The target was a DUF1488 family protein from an unclassified Burkholderia.

Target sequence: MDRSSLVWAGVPHSSDGVVFQIQVGRGLQRFHIPRSILERAFDLERLASDARQIECFYEHLAPILAVARKARSIAKADTVSLKVADFVRTGSAWTGQDSWVVTR

Starting binder sequence: NRLSLRELSPRLRRILRNFWEFIRNGVGLEQARRDFFLIFRRYFSEARTREAWRIVASQSSEAELDRALAEFLAQ

In silico complex, binder last:
Amino acid sequence: MDRSSLVWAGVPHSSDGVVFQIQVGRGLQRFHIPRSILERAFDLERLASDARQIECFYEHLAPILAVARKARSIAKADTVSLKVADFVRTGSAWTGQDSWVVTR
Amino acid sequence: NRLSLRELSPRLRRILRNFWEFIRNGVGLEQARRDFFLIFRRYFSEARTREAWRIVASQSSEAELDRALAEFLAQ
């Protein structure tokens, strides 16, 4: 299922990024994309509000979900924390040969 | 330092289209609506946000969606 597997998303009390859950096959997997990734990979401004973090997450939903699906294949944790490296290597494949995320 | 809708429209349209795709699969619909309102109440009134949600939740094709969103964002 390529189109949409997102079940829910939200900002944790720490305000550190977005926690979300996807449906993969018949299973569910929870992920965390830290604020630092939204800032570094997706041009989120410093001190962004929770609403801005959610907005950034949905703006870049396709590449985030693609990375999450690959990270899930090797994960053993209840919540898989995504890493910046996951986006540089996988993001290059998704964004073609962009050397950075789209500037906003 | 308020951005105009012209400057915001391509980004907002992308986000709206992502929600349309998400909703078509039906998973997490109540949470999707909450996130939608959290995002779009920053740009639109409550009434316009409800209108945008109805548009995104009701379109059966990408072509219909694109036309409806273009009309909505032109207001």
């Amino acid at each position: 299922m390529d189109r949409s597997s997102l079940v829910w998303a939200g900002v944790p009390h720490s305000s550190d990024g977005v926690v979300f859950q996807i449906q993969v096959g018949r299973g569910l997997q929870r992920f965390h994309i830290p604020r630092s990734i939204l800032e570094r990979a997706f041009d989120l401004e410093r001190l962004a509000s929770d609403a801005r973090q959610i907005e950034c997450f949905y703006e870049h939903l396709a590449p985030i979900l693609a990375v999450a699906r690959k990270a899930r294949s090797i994960a053993k944790a209840d919540t898989v924390s995504l890493k910046v490296a996951d986006f540089v290597r996988t993001g290059s494949a998704w964004t073609g040969q962009d050397s950075w995320v789209v500037t906003r | 330092n308020r951005l105009s809708l012209r400057e915001l429209s391509p980004r907002l349209r992308r986000i709206l289209r992502n929600f349309w795709e998400f909703i078509r699969n039906g998973v997490g619909l109540e949470q999707a609506r909450r996130d939608f309102f959290l995002i779009f109440r920053r740009y639109f009134s409550e009434a316009r946000t409800r209108e945008a949600w109805r548009i995104v939740a009701s379109q059966s094709s990408e072509a219909e969606l694109d036309r409806a969103l273009a009309e909505f964002l032109a207001q």

All structures and binding outcomes described here were computed by a structure prediction model rather than measured.

## Mutant 1: R11I

The R11I mutant was predicted to engage the target far less strongly than its parent, the starting design. R11, on the binder's first helix, had formed a salt bridge with target E55 and lain against E59, although it also sat near the target's positively charged R52. With isoleucine, no reliable complex was modelled. A short hydrocarbon side chain cannot pair with a carboxylate, which probably explained the loss.

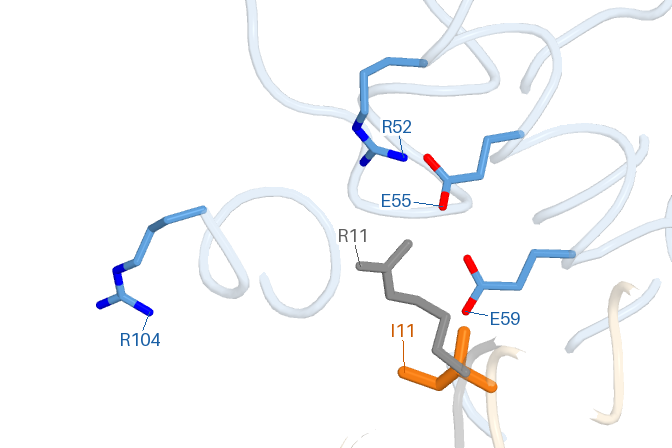
R11I beside target R52, E55 and E59, with the old side chain in gray, the new one in orange and target residues in blue. Each close-up shows one of several predicted models, with close polar atoms joined by dashes; the text follows the consensus of the predictions, so the two can differ.

## Mutant 2: D35L

The calculations indicated that D35L strongly disfavored complex formation. D35, on the binder's second helix, had rested against target I54 and Y58 and hydrogen-bonded to that tyrosine. The leucine mutant had no dependable placement on the target. Leucine resembles aspartate in shape but has no polar atoms in its side chain, so the hydrogen bond seemed to matter more than extra hydrophobic surface.

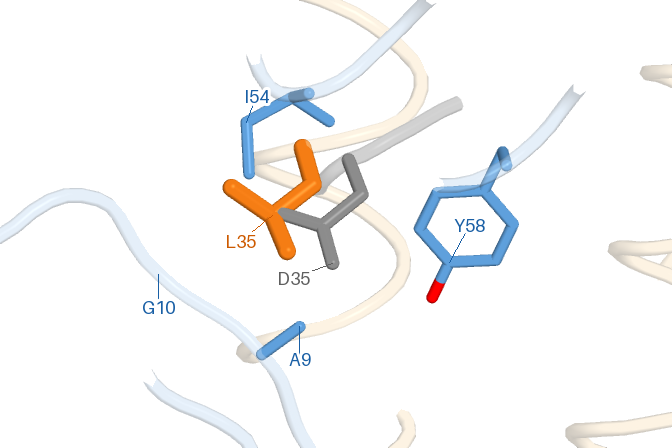
D35L with target A9, I54 and Y58.

## Mutant 3: N18Y

For N18Y, the prediction was much weaker binding than the parent's. N18, on the binder's first helix, had hydrogen-bonded to the target backbone at Y58 and E59. With tyrosine, the binding geometry became uncertain. Bonds to a backbone demand the right distance, and a long, rigid ring probably could not fit where the small amide had.

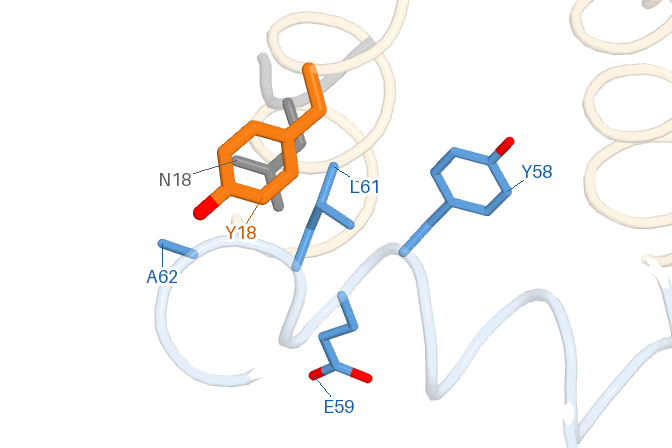
N18Y with target Y58, E59, L61 and A62.

## Mutant 4: R42K

Under R42K, the interface was expected to weaken. R42, on the binder's second helix, had packed against target R52. Lysine gave up that packing and formed a salt bridge with target E55, while its charge lay close to the like charge of R52. Arginines can stack their flat guanidinium groups despite both being positive, and lysine's lack of such a face may have outweighed the new salt bridge.

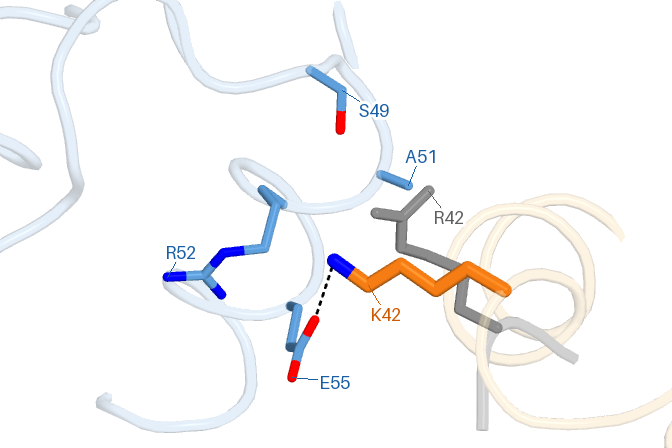
R42K with target A51, R52 and E55.

## Mutant 5: I15W

In the predictions, the I15W mutant held the target far less well than the parent did. I15, on the binder's first helix, had nestled against target E55 and E59. No convincing complex emerged with tryptophan, whose double ring was probably too bulky for the space between the two helices.

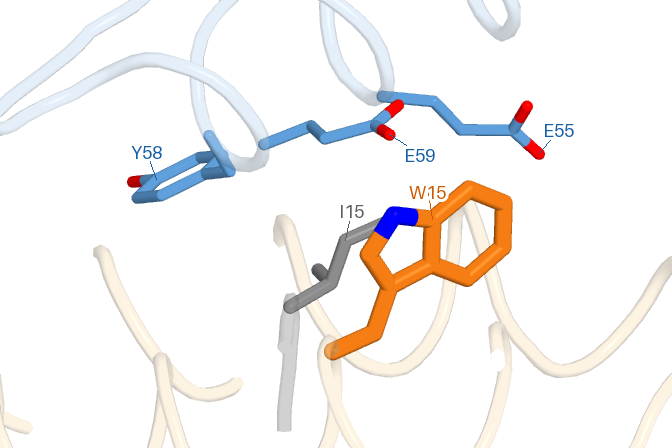
I15W with target E55, Y58 and E59.

## Mutant 6: Q31A

According to the calculations, Q31A strongly favored complex formation. Q31, on the binder's second helix, had packed against target W8 and hydrogen-bonded to the backbone of A9. Alanine kept the W8 contact and dropped the hydrogen bond. Meanwhile, in the neighboring binder loop, N25 gained a hydrogen bond to target S5, and V27 came to rest against the same serine.

Trimming the side chain may have let the loop settle against the target's strand, so that giving up a hydrogen bond was worthwhile. The Q31A mutant became the parent.

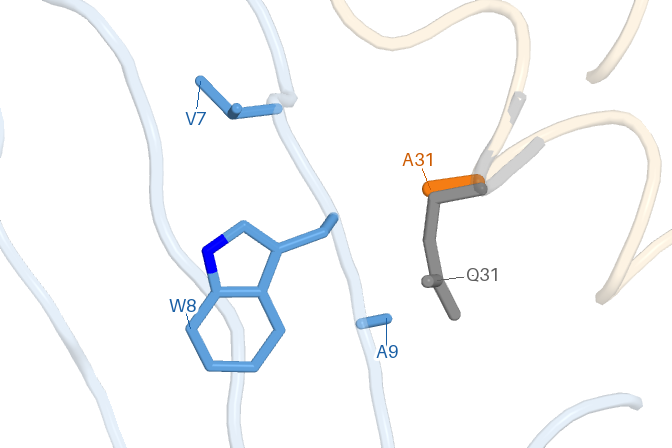
Q31A with target V7, W8 and A9.

## Mutant 7: D35K

The forecast for D35K was much poorer binding than the parent's. Binder D35 had packed against target I54 and Y58 and hydrogen-bonded to Y58, whereas the lysine mutant could not be placed with confidence. Lysine is polar, but it is long and positive, and its amine cannot accept a hydrogen bond. Polarity alone was apparently not enough here.

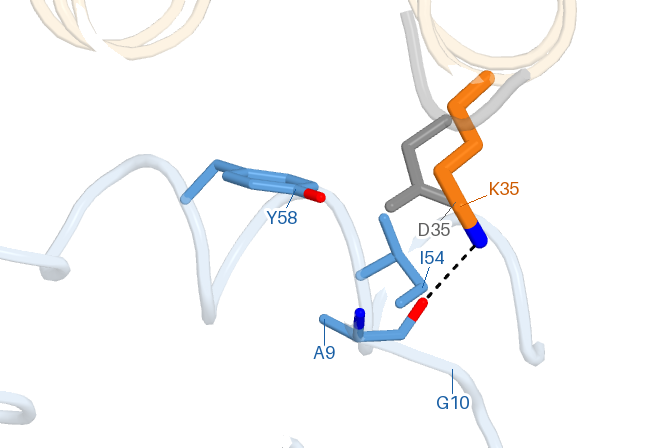
D35K with target A9, I54 and Y58.

## Mutant 8: G28W

With G28W, the modelled interface became weaker. G28, in the binder loop leading into the second helix, had only grazed target V7. Tryptophan packed against both V7 and W8, but the contacts of binder N25 and V27 with target S5 disappeared. The large ring, or the loss of glycine's backbone freedom, may have shifted the loop at a cost greater than the new packing repaid.

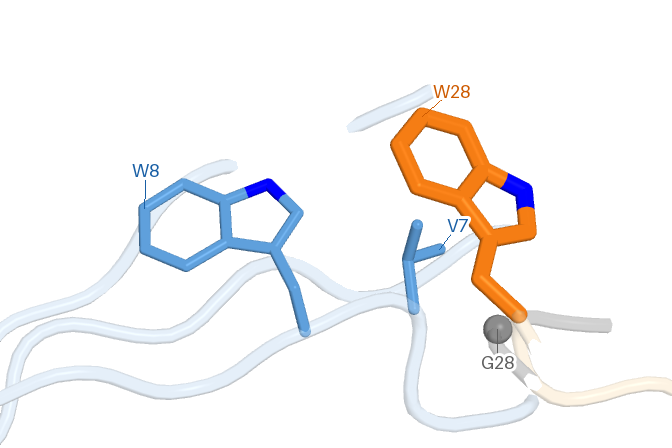
G28W with target V7 and W8.

## Mutant 9: N18R

The N18R mutant was computed to engage the target much more weakly than the parent did. Arginine lay against target Y58 but did not reproduce the hydrogen bonds from binder N18 to the backbone of Y58 and E59. Binder N25 and V27 also lost their hold on target S5. Together with N18Y, this suggested that the site needed a short side chain with a well-placed polar group.

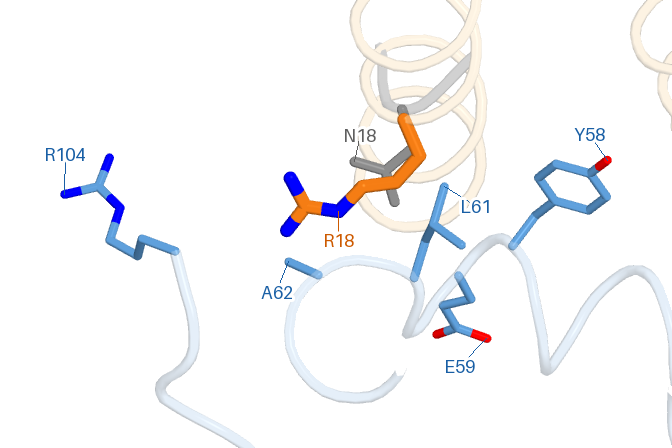
N18R with target Y58, E59, L61 and A62.

## Mutant 10: R11Q

The calculations showed R11Q disfavoring complex formation. In this parent, binder R11 formed salt bridges with both E55 and E59 of the target. Glutamine packed against E59 and hydrogen-bonded to it, but lost the salt bridges. It also removed the like charge near target R52, which evidently did not compensate. Both uncharged replacements at this position pointed to the value of a positive charge.

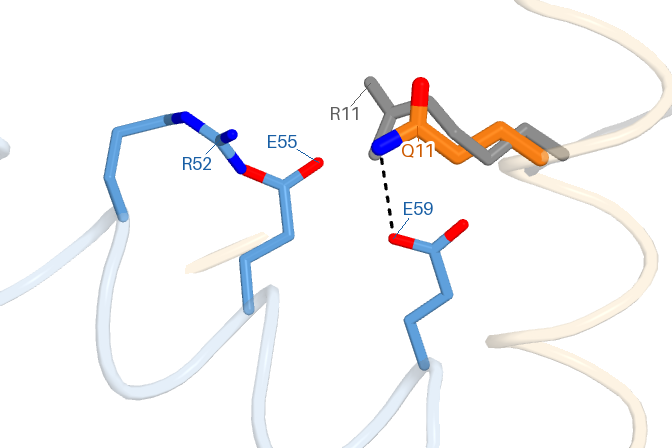
R11Q with target R52, E55 and E59.

## Mutant 11: D35N

For D35N, the model predicted better binding than the parent's. At binder position 35, asparagine preserved the packing against target I54 and Y58 and the hydrogen bond to Y58. It also added a hydrogen bond to the backbone of target A9.

An amide is about the size of a carboxylate, but it can donate hydrogen bonds as well as accept them, and it costs less to bury. Either property could have helped. The Q31A/D35N binder became the parent.

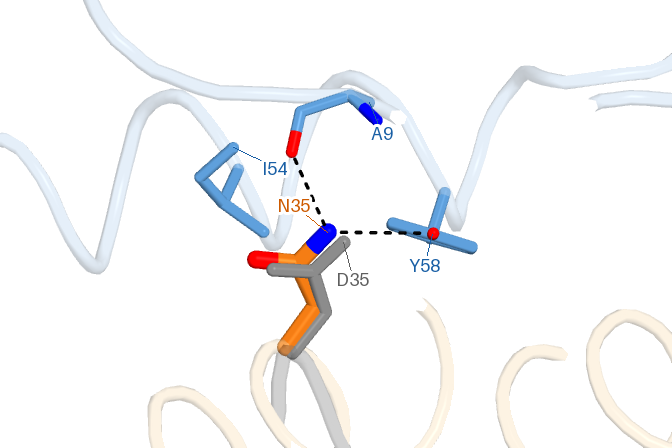
D35N with target A9, I54 and Y58.

## Mutant 12: F19M

Under F19M, the predicted interface weakened sharply. F19, on the binder's first helix, had packed against target Y58. Methionine did too, but the surrounding contacts shifted. Binder N18 lost its bond to the backbone of target E59, and binder L38 left target A51 and I54. New contacts formed between binder N18 and target L61, and between binder F22 and target S5 and L6. The rigid ring had probably helped seat both helices in a way that flexible methionine could not.

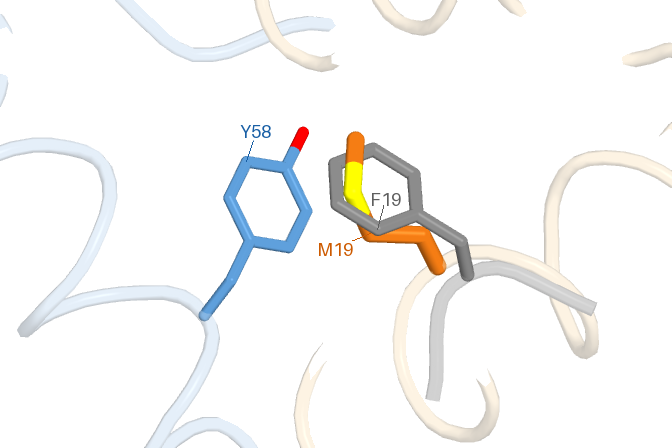
F19M with target Y58.

## Mutant 13: S4T

The S4T mutant was predicted to engage the target about as strongly as the parent did. Binder S4 lay in a loop near the N terminus, and neither serine nor threonine made lasting contact with the target. A conservative substitution away from the interface had little to alter, and it was not carried forward.

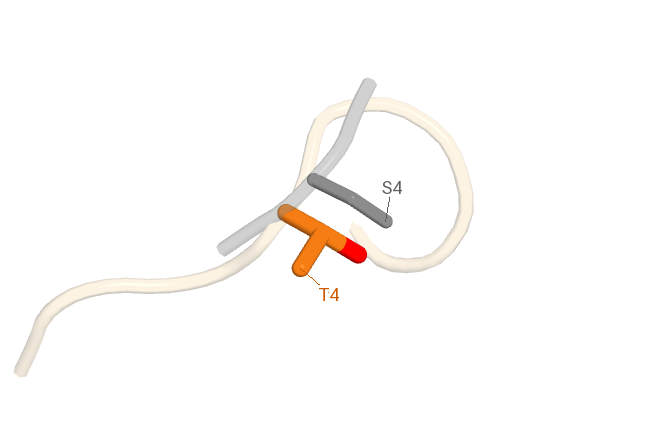
S4T, with no target residue close enough to be drawn.

## Mutant 14: I15V

The calculations indicated that I15V was roughly neutral toward complex formation. The smaller valine kept binder I15's contact with target E59 but no longer reached E55. Elsewhere, binder R11 lost its salt bridge with target E59, binder L38 left target I54, and binder I39 left target Y58. The contacts did not explain why these losses cost so little. The parent retained isoleucine.

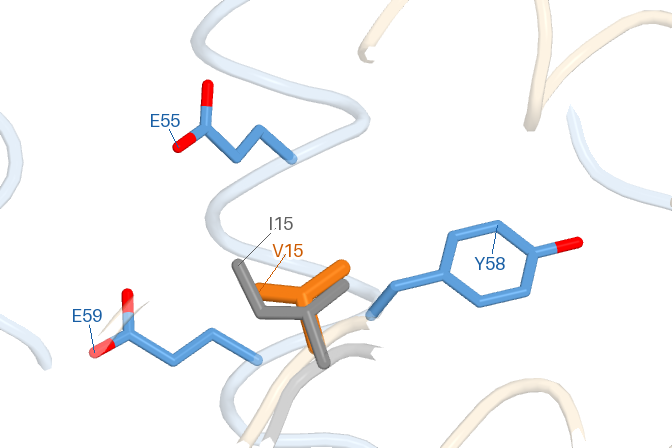
I15V with target E55, Y58 and E59.

## Mutant 15: N35I

The prediction for N35I was far weaker binding. Binder N35 had hydrogen-bonded to target Y58 and the A9 backbone while packing against I54 and Y58. Isoleucine can form neither bond, and no trustworthy complex was obtained. Since leucine and lysine had also fared badly, the position appeared to need a side chain that was both short and polar.

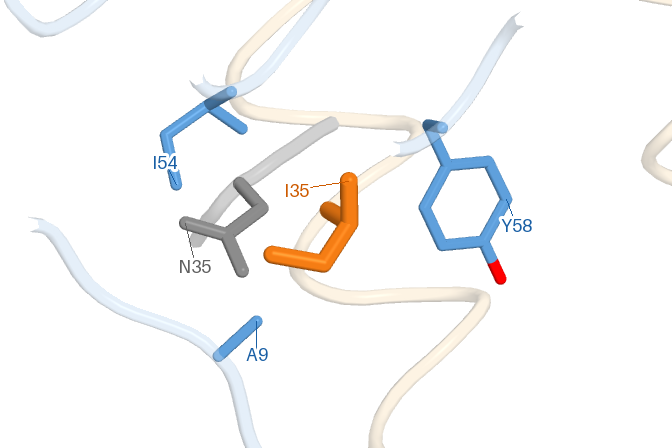
N35I with target A9, I54 and Y58.

## Mutant 16: F22W

With F22W, the modelled interface became neither stronger nor weaker to any clear degree. F22, late in the binder's first helix, packed against target L61 and L65 in this parent, and tryptophan met the same leucines. This hydrophobic patch seemed to have room for either ring without rewarding the larger one. Phenylalanine stayed.

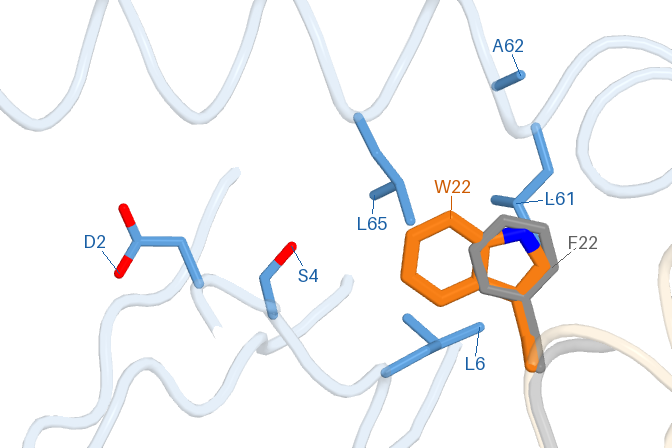
F22W with target L6, L61, A62 and L65.

## Mutant 17: I15L

The I15L mutant held the target about as well as the parent in the predictions. Leucine kept binder I15's contacts with target E55 and E59 and also reached Y58. However, binder R14 lost its salt bridge with target E59, and binder L38 lost contact with target I54. The gain and losses may have cancelled, and the substitution was not kept.

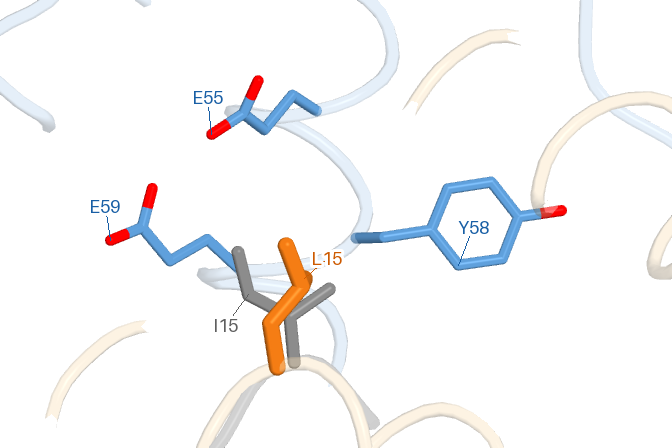
I15L with target E55, Y58 and E59.

## Mutant 18: I15E

By the calculations, I15E heavily disfavored complex formation. Binder I15 had lain against target E55 and E59, and with glutamate there the model found no reliable arrangement. A carboxylate beside those acidic residues would probably be repelled. Across the series, position 15 tolerated modest aliphatic side chains but neither great bulk nor negative charge.

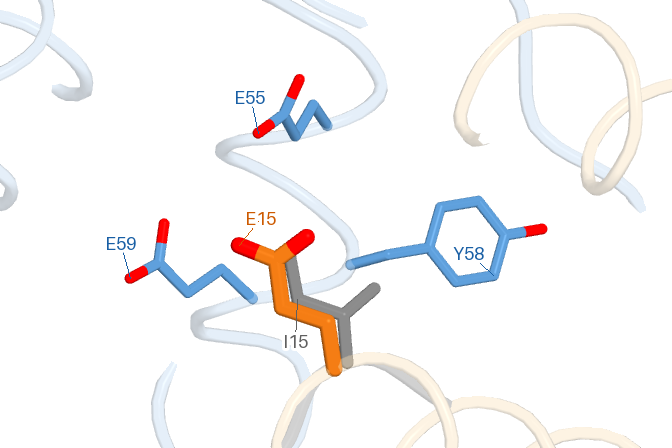
I15E laid onto the parent's pose, with target E55, Y58 and E59.

## The resulting design

The best design overall was Q31A/D35N. It had a confidently modelled interface and was predicted to bind far better than the starting design.

Final binder sequence: NRLSLRELSPRLRRILRNFWEFIRNGVGLEAARRNFFLIFRRYFSEARTREAWRIVASQSSEAELDRALAEFLAQ

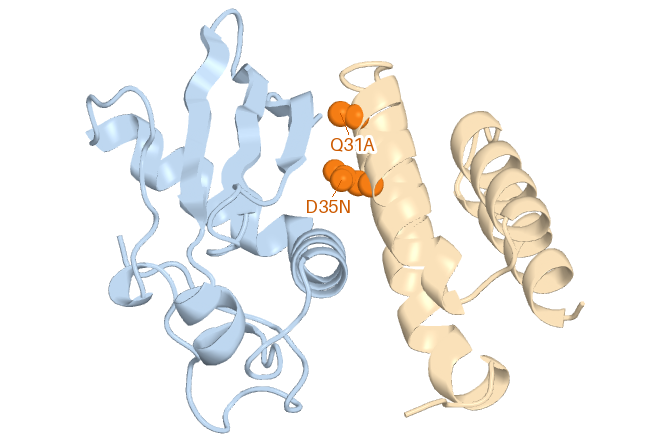
The whole final complex, with the target in pale blue, the binder in pale orange and the Q31A/D35N side chains as orange spheres.

## What this target wanted from a binder

Around target Y58, the predictions favored precise fit: an aromatic ring at binder position 19 and short, polar side chains at 18 and 35. Asparagine did best at both polar positions, where it bonded to the target backbone. Longer or purely hydrophobic replacements were heavily penalized.

At the target's acidic E55 and E59, the predictions favored arginine at binder position 11 and isoleucine, valine or leucine at 15. Removing the charge at 11, or placing tryptophan or glutamate at 15, was disfavored. Arginine was also preferred to lysine at binder position 42, beside target R52. Binder R14, L38, I39 and Y43 contacted the same target helix, but their preferences went untested.

Along the target strand from S5 to A9, the predictions favored small side chains, with alanine at binder position 31 and glycine at 28, apparently letting binder N25 and V27 reach target S5. Against target L61 and L65, either phenylalanine or tryptophan served at binder position 22. Overall, the predictions favored compact, well-matched side chains, and added bulk brought no gain at any position tried.